# Tuning a minibinder against RecR

The target is recombination protein RecR from Desulfurella.

Target sequence: MIKSIENLVESITKLPGIGQKSALRYALWLINNPQDAKEISKSIETALHLKKCKICANLCESDICDICLDENRDKSTICVVETIETLLNLEPQHIYNGVYFVLWGLISPIEGIYANDLGLEKLKENAALANEIILMLDDSIEGNLTAQYIIEMLPKDIKITKPASGIPVGYNIDSLDKLTLQKAFQNRVPY

Starting binder: QKEEEEEDKKRLERLEELIIELVKMIEEYVEKNGGKNDRIFEQMMELLLILYMAFVRLEEKINQ

Computed backbone of the complex, before any changes:
């Protein structure tokens, strides 16, 4: 097989859920569609320059994301999410006018992930003037450990809420359909 | 006030369940790693202490 095709197939195979057969199909498609391939390559390069917002760790092109810069946002309500996917699923629904904090993980002692790996000191700083913290975390061991740690590090007079129940135990927030996520958020309950 | 006490009792039950689950996680880790007293074990024990102290404070609140 031609070396450049081999290298392209190997690179594409690095993507989760992509096997050799699919990677070869995608590689040949890219070679036969050079303008689209160039656009894909440019889009990848541009996306690699994304940064984490210095306030909330959301992805953004500058030092501070558009949500944190938005003067119309309620900065006293903070929605804590594990992943950017939860933010991207919730934000387009226009049902939330507060700000976010993205953890990029959960406390997992076995994986060696602890509180200082999640930027929780920054969350504590952001929460100093907050009225509500919404914990949009999985109903898993790691999600519950993280939630309880956050509760213990925050002032006791802050309102702390979680998504409404009705979701099966152990369910992943990011696997919820759009309407189910919206209802869980709108009907959130005290933690 | 009755509603607040009922909610606190539910929180106490959830916290107790979480403590039990963390203890099981620690036991499994110790069994797999030959009882080593390493950094991961220390972090789990620290987290367990945090949960236990939260449990005690909430239990005291309910019993007042």

Every structure here is computed, and every verdict on binding is inferred from those structures rather than measured.

## Helix 2 near the target's E152

How does R57E rate against the starting template: helpful, harmful or neutral? It is predicted to hurt. R57, on binder helix 2, forms a salt bridge with the target's E152, although it also lies near the positive K156. With glutamate, the model finds no reliable placement for the binder, plausibly because attraction to E152 becomes repulsion.

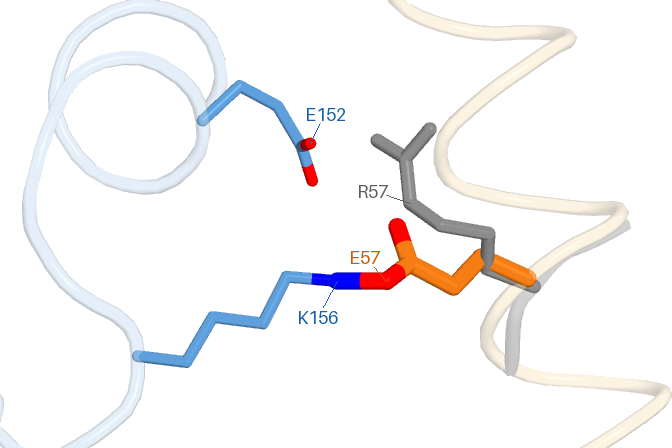
R57E beside target E152 and K156, with the old side chain gray, the new one orange and target residues blue. Dashes in these pictures mark polar contacts in a single prediction; the text counts only contacts that most of the models share.

Can the A54E variant out-bind the template? No, it is predicted to fall far short. A54, a turn earlier on helix 2, only grazes the target's Q148 and E152. The variant has no dependable pose, again suggesting that an acid is unwelcome near E152.

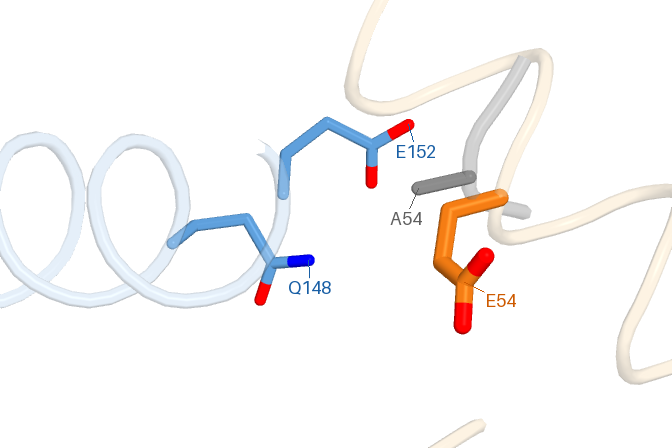
A54E with target Q148 and E152.

Is A54R tolerated without loss of affinity? Yes, and predicted affinity even improves. Where alanine hardly reached the target, arginine hydrogen-bonds to Q148, packs against Q148, I151 and E152, and forms a salt bridge with E152. The binder's R14 also gains a salt bridge with the target's D139. Since glutamate fares so poorly here, positive charge probably matters along with reach. The A54R design becomes the template.

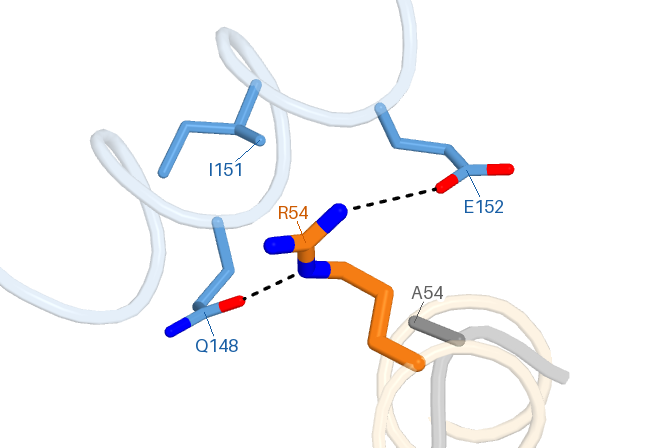
A54R with target Q148, I151 and E152.

## Along both helices

Does Q43Y make the association less stable? Yes, the modelled association weakens. Q43, on helix 2, rests against the target's Y114 and shares a hydrogen bond with it that involves the backbone. Tyrosine keeps no consistent contact, and the binder sits differently. The rigid ring may not fit where the flexible amide does.

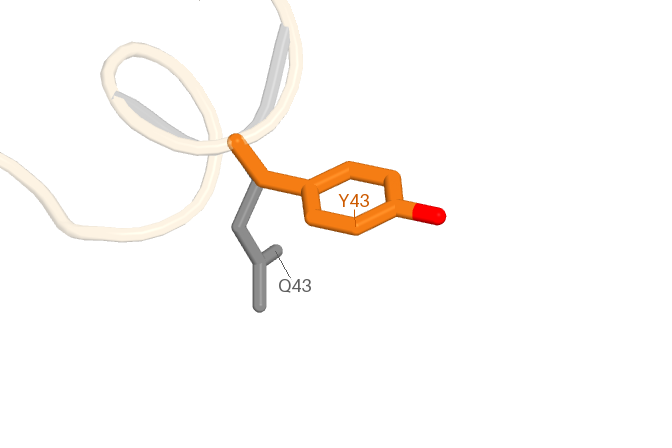
Q43Y, with the old binder laid onto the new pose and no target residue near enough to draw.

Is E21V helpful, harmful or neutral? It is predicted to hurt badly. E21, on helix 1, packs against the target's I141, whereas the valine variant cannot be placed with confidence. A hydrophobic partner might seem to suit isoleucine, but valine is shorter than glutamate and less favorable in a helix, and either could matter.

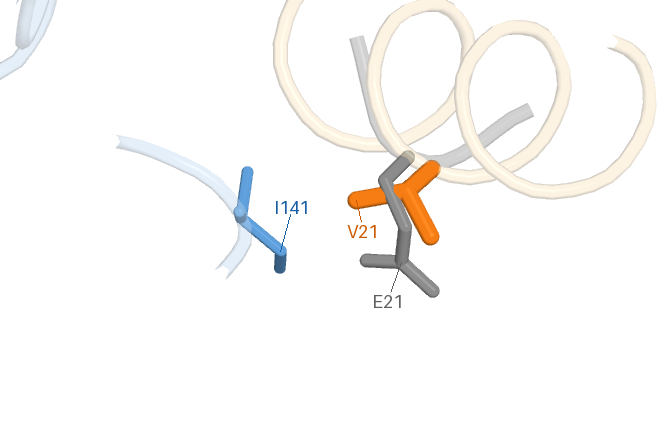
E21V with target I141.

Can the L51I variant bind more tightly than the template? No, it falls short in the prediction. L51, on helix 2, lies against the target's Q148. Isoleucine loses that steady contact, and the binder adopts another pose. The two residues are equal in size, so branching closer to the backbone probably spoils the fit.

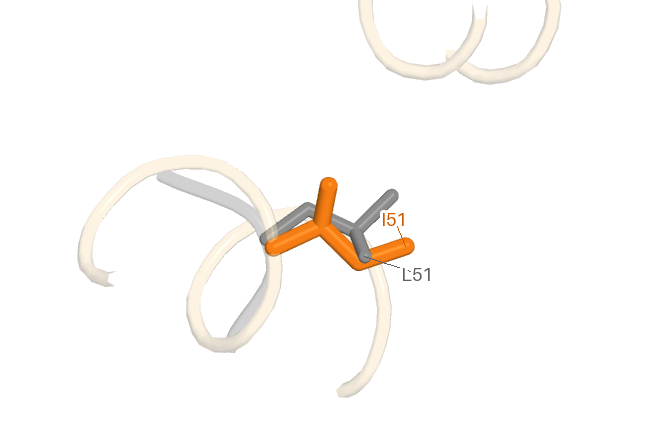
L51I, with the old binder laid onto the new pose and no target residue within drawing range.

Is L47M accepted without loss of affinity? No, much of the predicted affinity is lost. L47, on helix 2, packs against the target's Y114 and L145. Methionine is also hydrophobic, yet leaves the binding mode uncertain. Leucine's compact, branched shape may be important, though the contacts do not settle this.

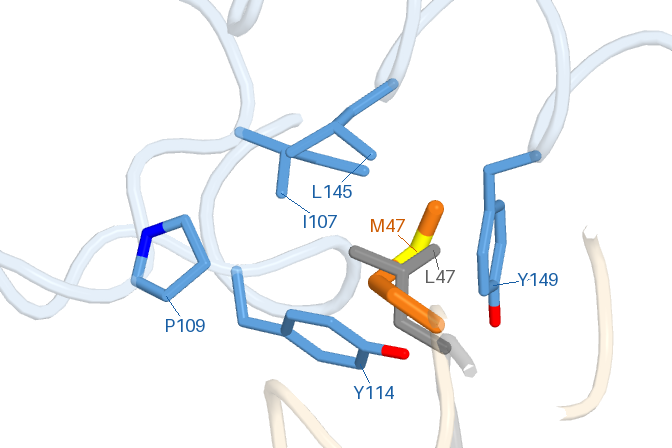
L47M with target I107, P109, Y114, L145 and Y149.

Does R14N destabilize the complex? No, computed stability is about the same. R14, on helix 1, pairs with the target's D139 but also sits near the like-charged K162. Asparagine makes no lasting contact, so losing an attraction and a repulsion together may roughly cancel. The template keeps R14.

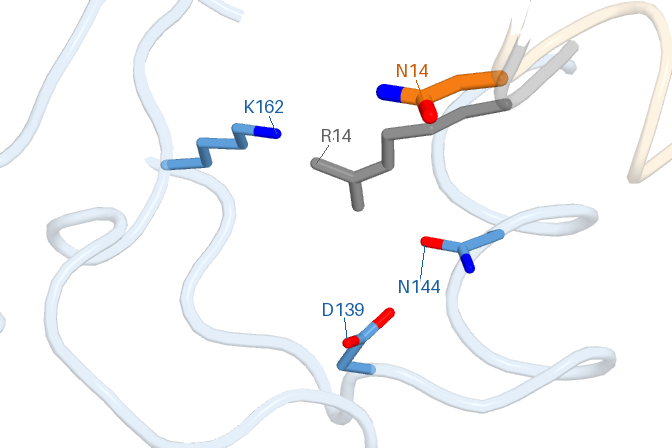
R14N with target D139, N144 and K162.

How does L15M rate? It is expected to hurt binding severely. L15, on helix 1, packs against the target's Q148, and with methionine no trustworthy pose emerges. As at position 47, a more flexible chain may be a poor substitute for leucine.

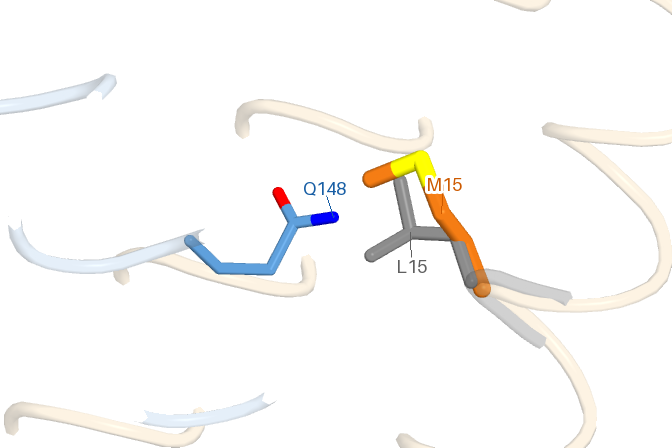
L15M with target Q148, the variant laid onto the earlier design's pose.

Can the L51A variant out-bind the template? No, its predicted binding is far weaker. Alanine removes most of the side chain that meets the target's Q148, and the binder's placement becomes uncertain. Taken with L51I, this suggests that the position needs both leucine's bulk and its shape.

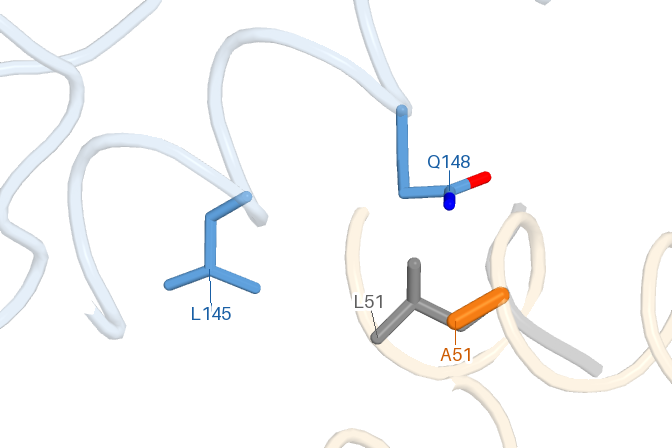
L51A with target L145 and Q148, the variant laid onto the earlier design's pose.

## The arginines at positions 57 and 11

Is R57K tolerated without loss of affinity? No, predicted affinity drops. Lysine keeps the positive charge, but it holds neither arginine's salt bridge with the target's E152 nor any other steady contact, and the pose changes. Arginine's longer reach and broad, hydrogen-bonding tip seem to count as well as its charge.

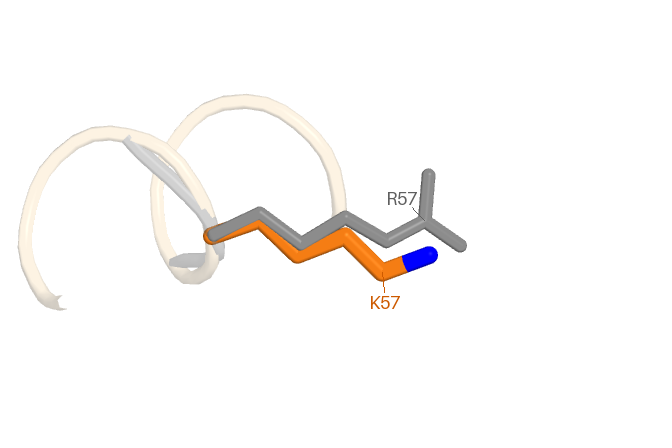
R57K, with the old binder laid onto the new pose and no target residue close enough to show.

Does R57Q make the association less stable? Yes, it is computed to be less stable. Glutamine gives up the bridge to the target's E152 and only brushes K156. The binder's R54 also loses its packing and salt bridge with E152, while its I40 gains contact with the target's P109. All three replacements at position 57 thus point to a preference for arginine.

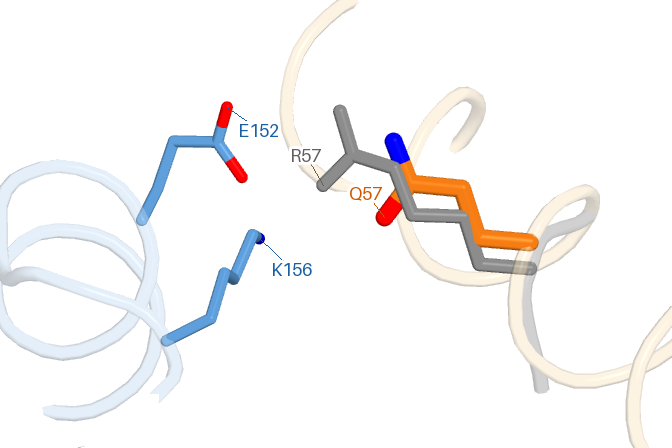
R57Q with target E152 and K156.

Does R11M help, hurt or make no difference? It hurts greatly in the prediction. R11, on helix 1, packs against the target's Y191 and hydrogen-bonds to the backbone of P190 and Y191. Methionine keeps the packing but cannot donate those bonds. The pose shifts, and three binder–target contacts go: L18 with I141, L47 with Y114, and the R54 salt bridge with E152. R11's hydrogen bonds probably help align the whole binder.

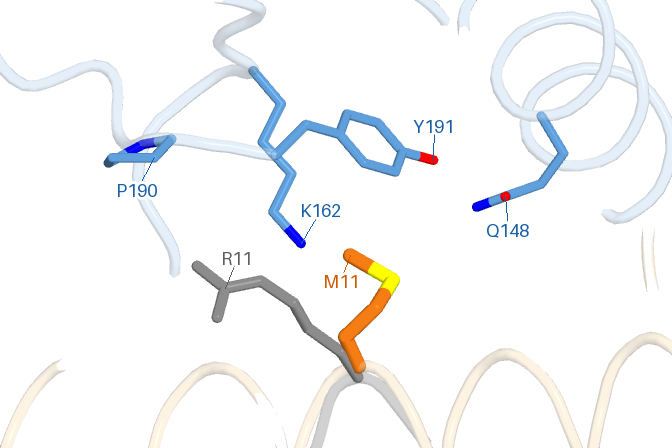
R11M with target Q148, K162, P190 and Y191.

## The target surface from P109 to Y149

Can the M25F variant out-bind the template? No, it is predicted to fall well behind. M25, on helix 1, lies against the target's P109 and I110. With phenylalanine, no convincing pose is found, perhaps because the stiff ring crowds this loop.

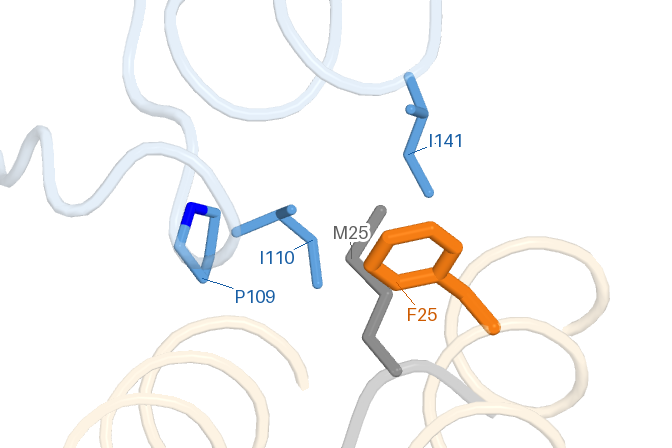
M25F with target P109, I110 and I141.

Is M25Q tolerated without loss of affinity? Yes, predicted affinity is essentially unchanged. Glutamine keeps contact with the target's I110 and trades P109 for I141. A slim, flexible shape therefore seems more important here than hydrophobicity. The template retains M25.

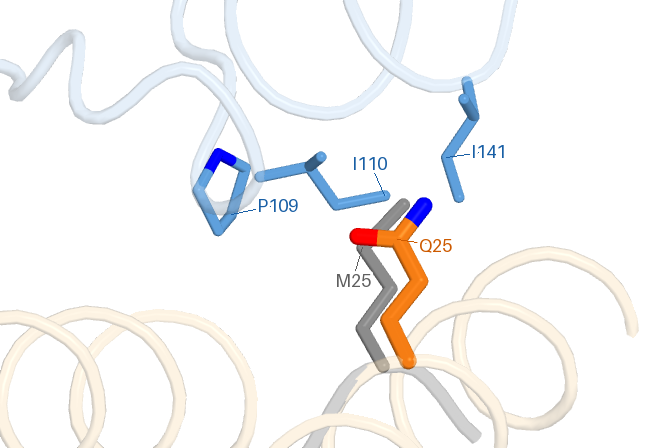
M25Q with target P109, I110 and I141.

Does I50M make the association less stable? No, the modelled association becomes much more stable. I50, on helix 2, packs against the target's Y149 and E152. Methionine keeps both and adds Q148, so its longer, unbranched chain may follow this target helix more closely.

Elsewhere, the binder's Y29 gains packing against the target's I110, and its I40 against P109. Binder R14 exchanges its D139 salt bridge for a hydrogen bond to the Y191 backbone, and L47 loses contact with Y114. The benefit may therefore extend beyond the local fit. I50M joins A54R in the template.

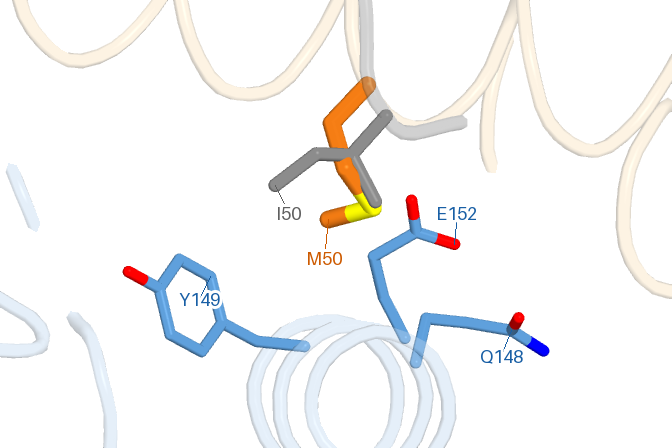
I50M with target Q148, Y149 and E152.

Is L22Y helpful, harmful or neutral? It is predicted to be about neutral. L22, on helix 1, hardly touches the target's I141 and L145, whereas tyrosine packs against both. The binder's E7 also gains contact with P190, and its L47 with L145. However, binder Y29 loses I110, and I40 loses both P109 and I110. These gains and losses appear to balance, and the template keeps L22.

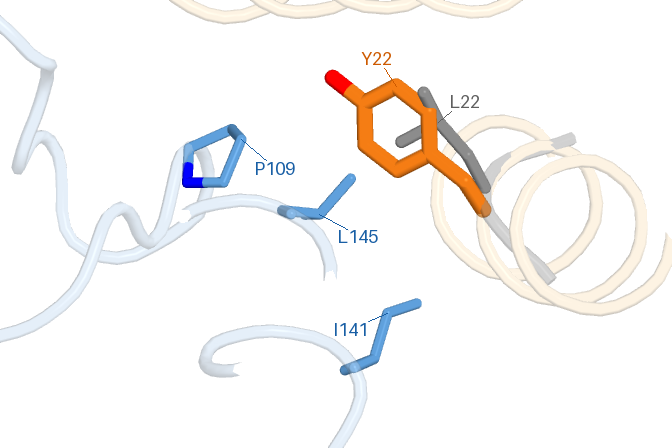
L22Y with target P109, I141 and L145.

## What RecR wants from a binder

The best design carries I50M and A54R. It is predicted to bind far better than the starting binder, with a confidently modelled interface.

Final binder: QKEEEEEDKKRLERLEELIIELVKMIEEYVEKNGGKNDRIFEQMMELLLMLYMRFVRLEEKINQ

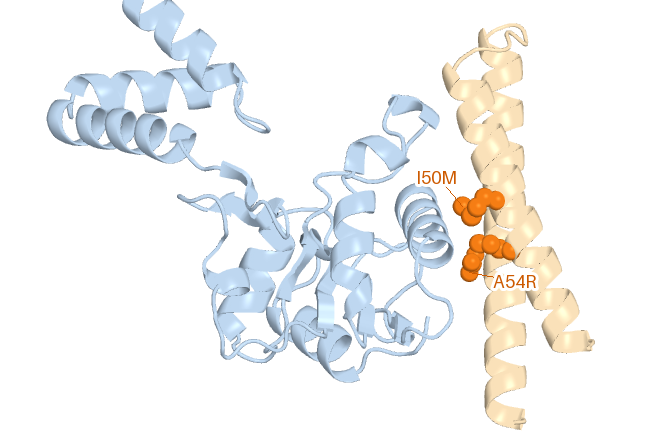
The whole final complex, with the target pale blue, the binder pale orange and the side chains that differ from the start as orange spheres.

The predictions favor arginine at binder positions 54 and 57, both paired with the target's E152, and at position 11, where it hydrogen-bonds to the backbone at the target's C-terminus. Around the target's Q148, they favor methionine at binder position 50 and leucine at 15 and 51. L47, Q43 and E21, which meet the target's P109, Y114 and I141 respectively in the final design, each outperform the one alternative tried.

There is more latitude at position 25, which takes methionine or glutamine, and R14N and L22Y each make little predicted difference.

The predictions argue against acids facing E152, aromatic rings at 25 or 43, and shortened side chains at 21 or 51. Even conservative swaps need care: methionine is favored at 50 but disfavored at 11, 15 and 47, and lysine does not stand in for arginine at 57.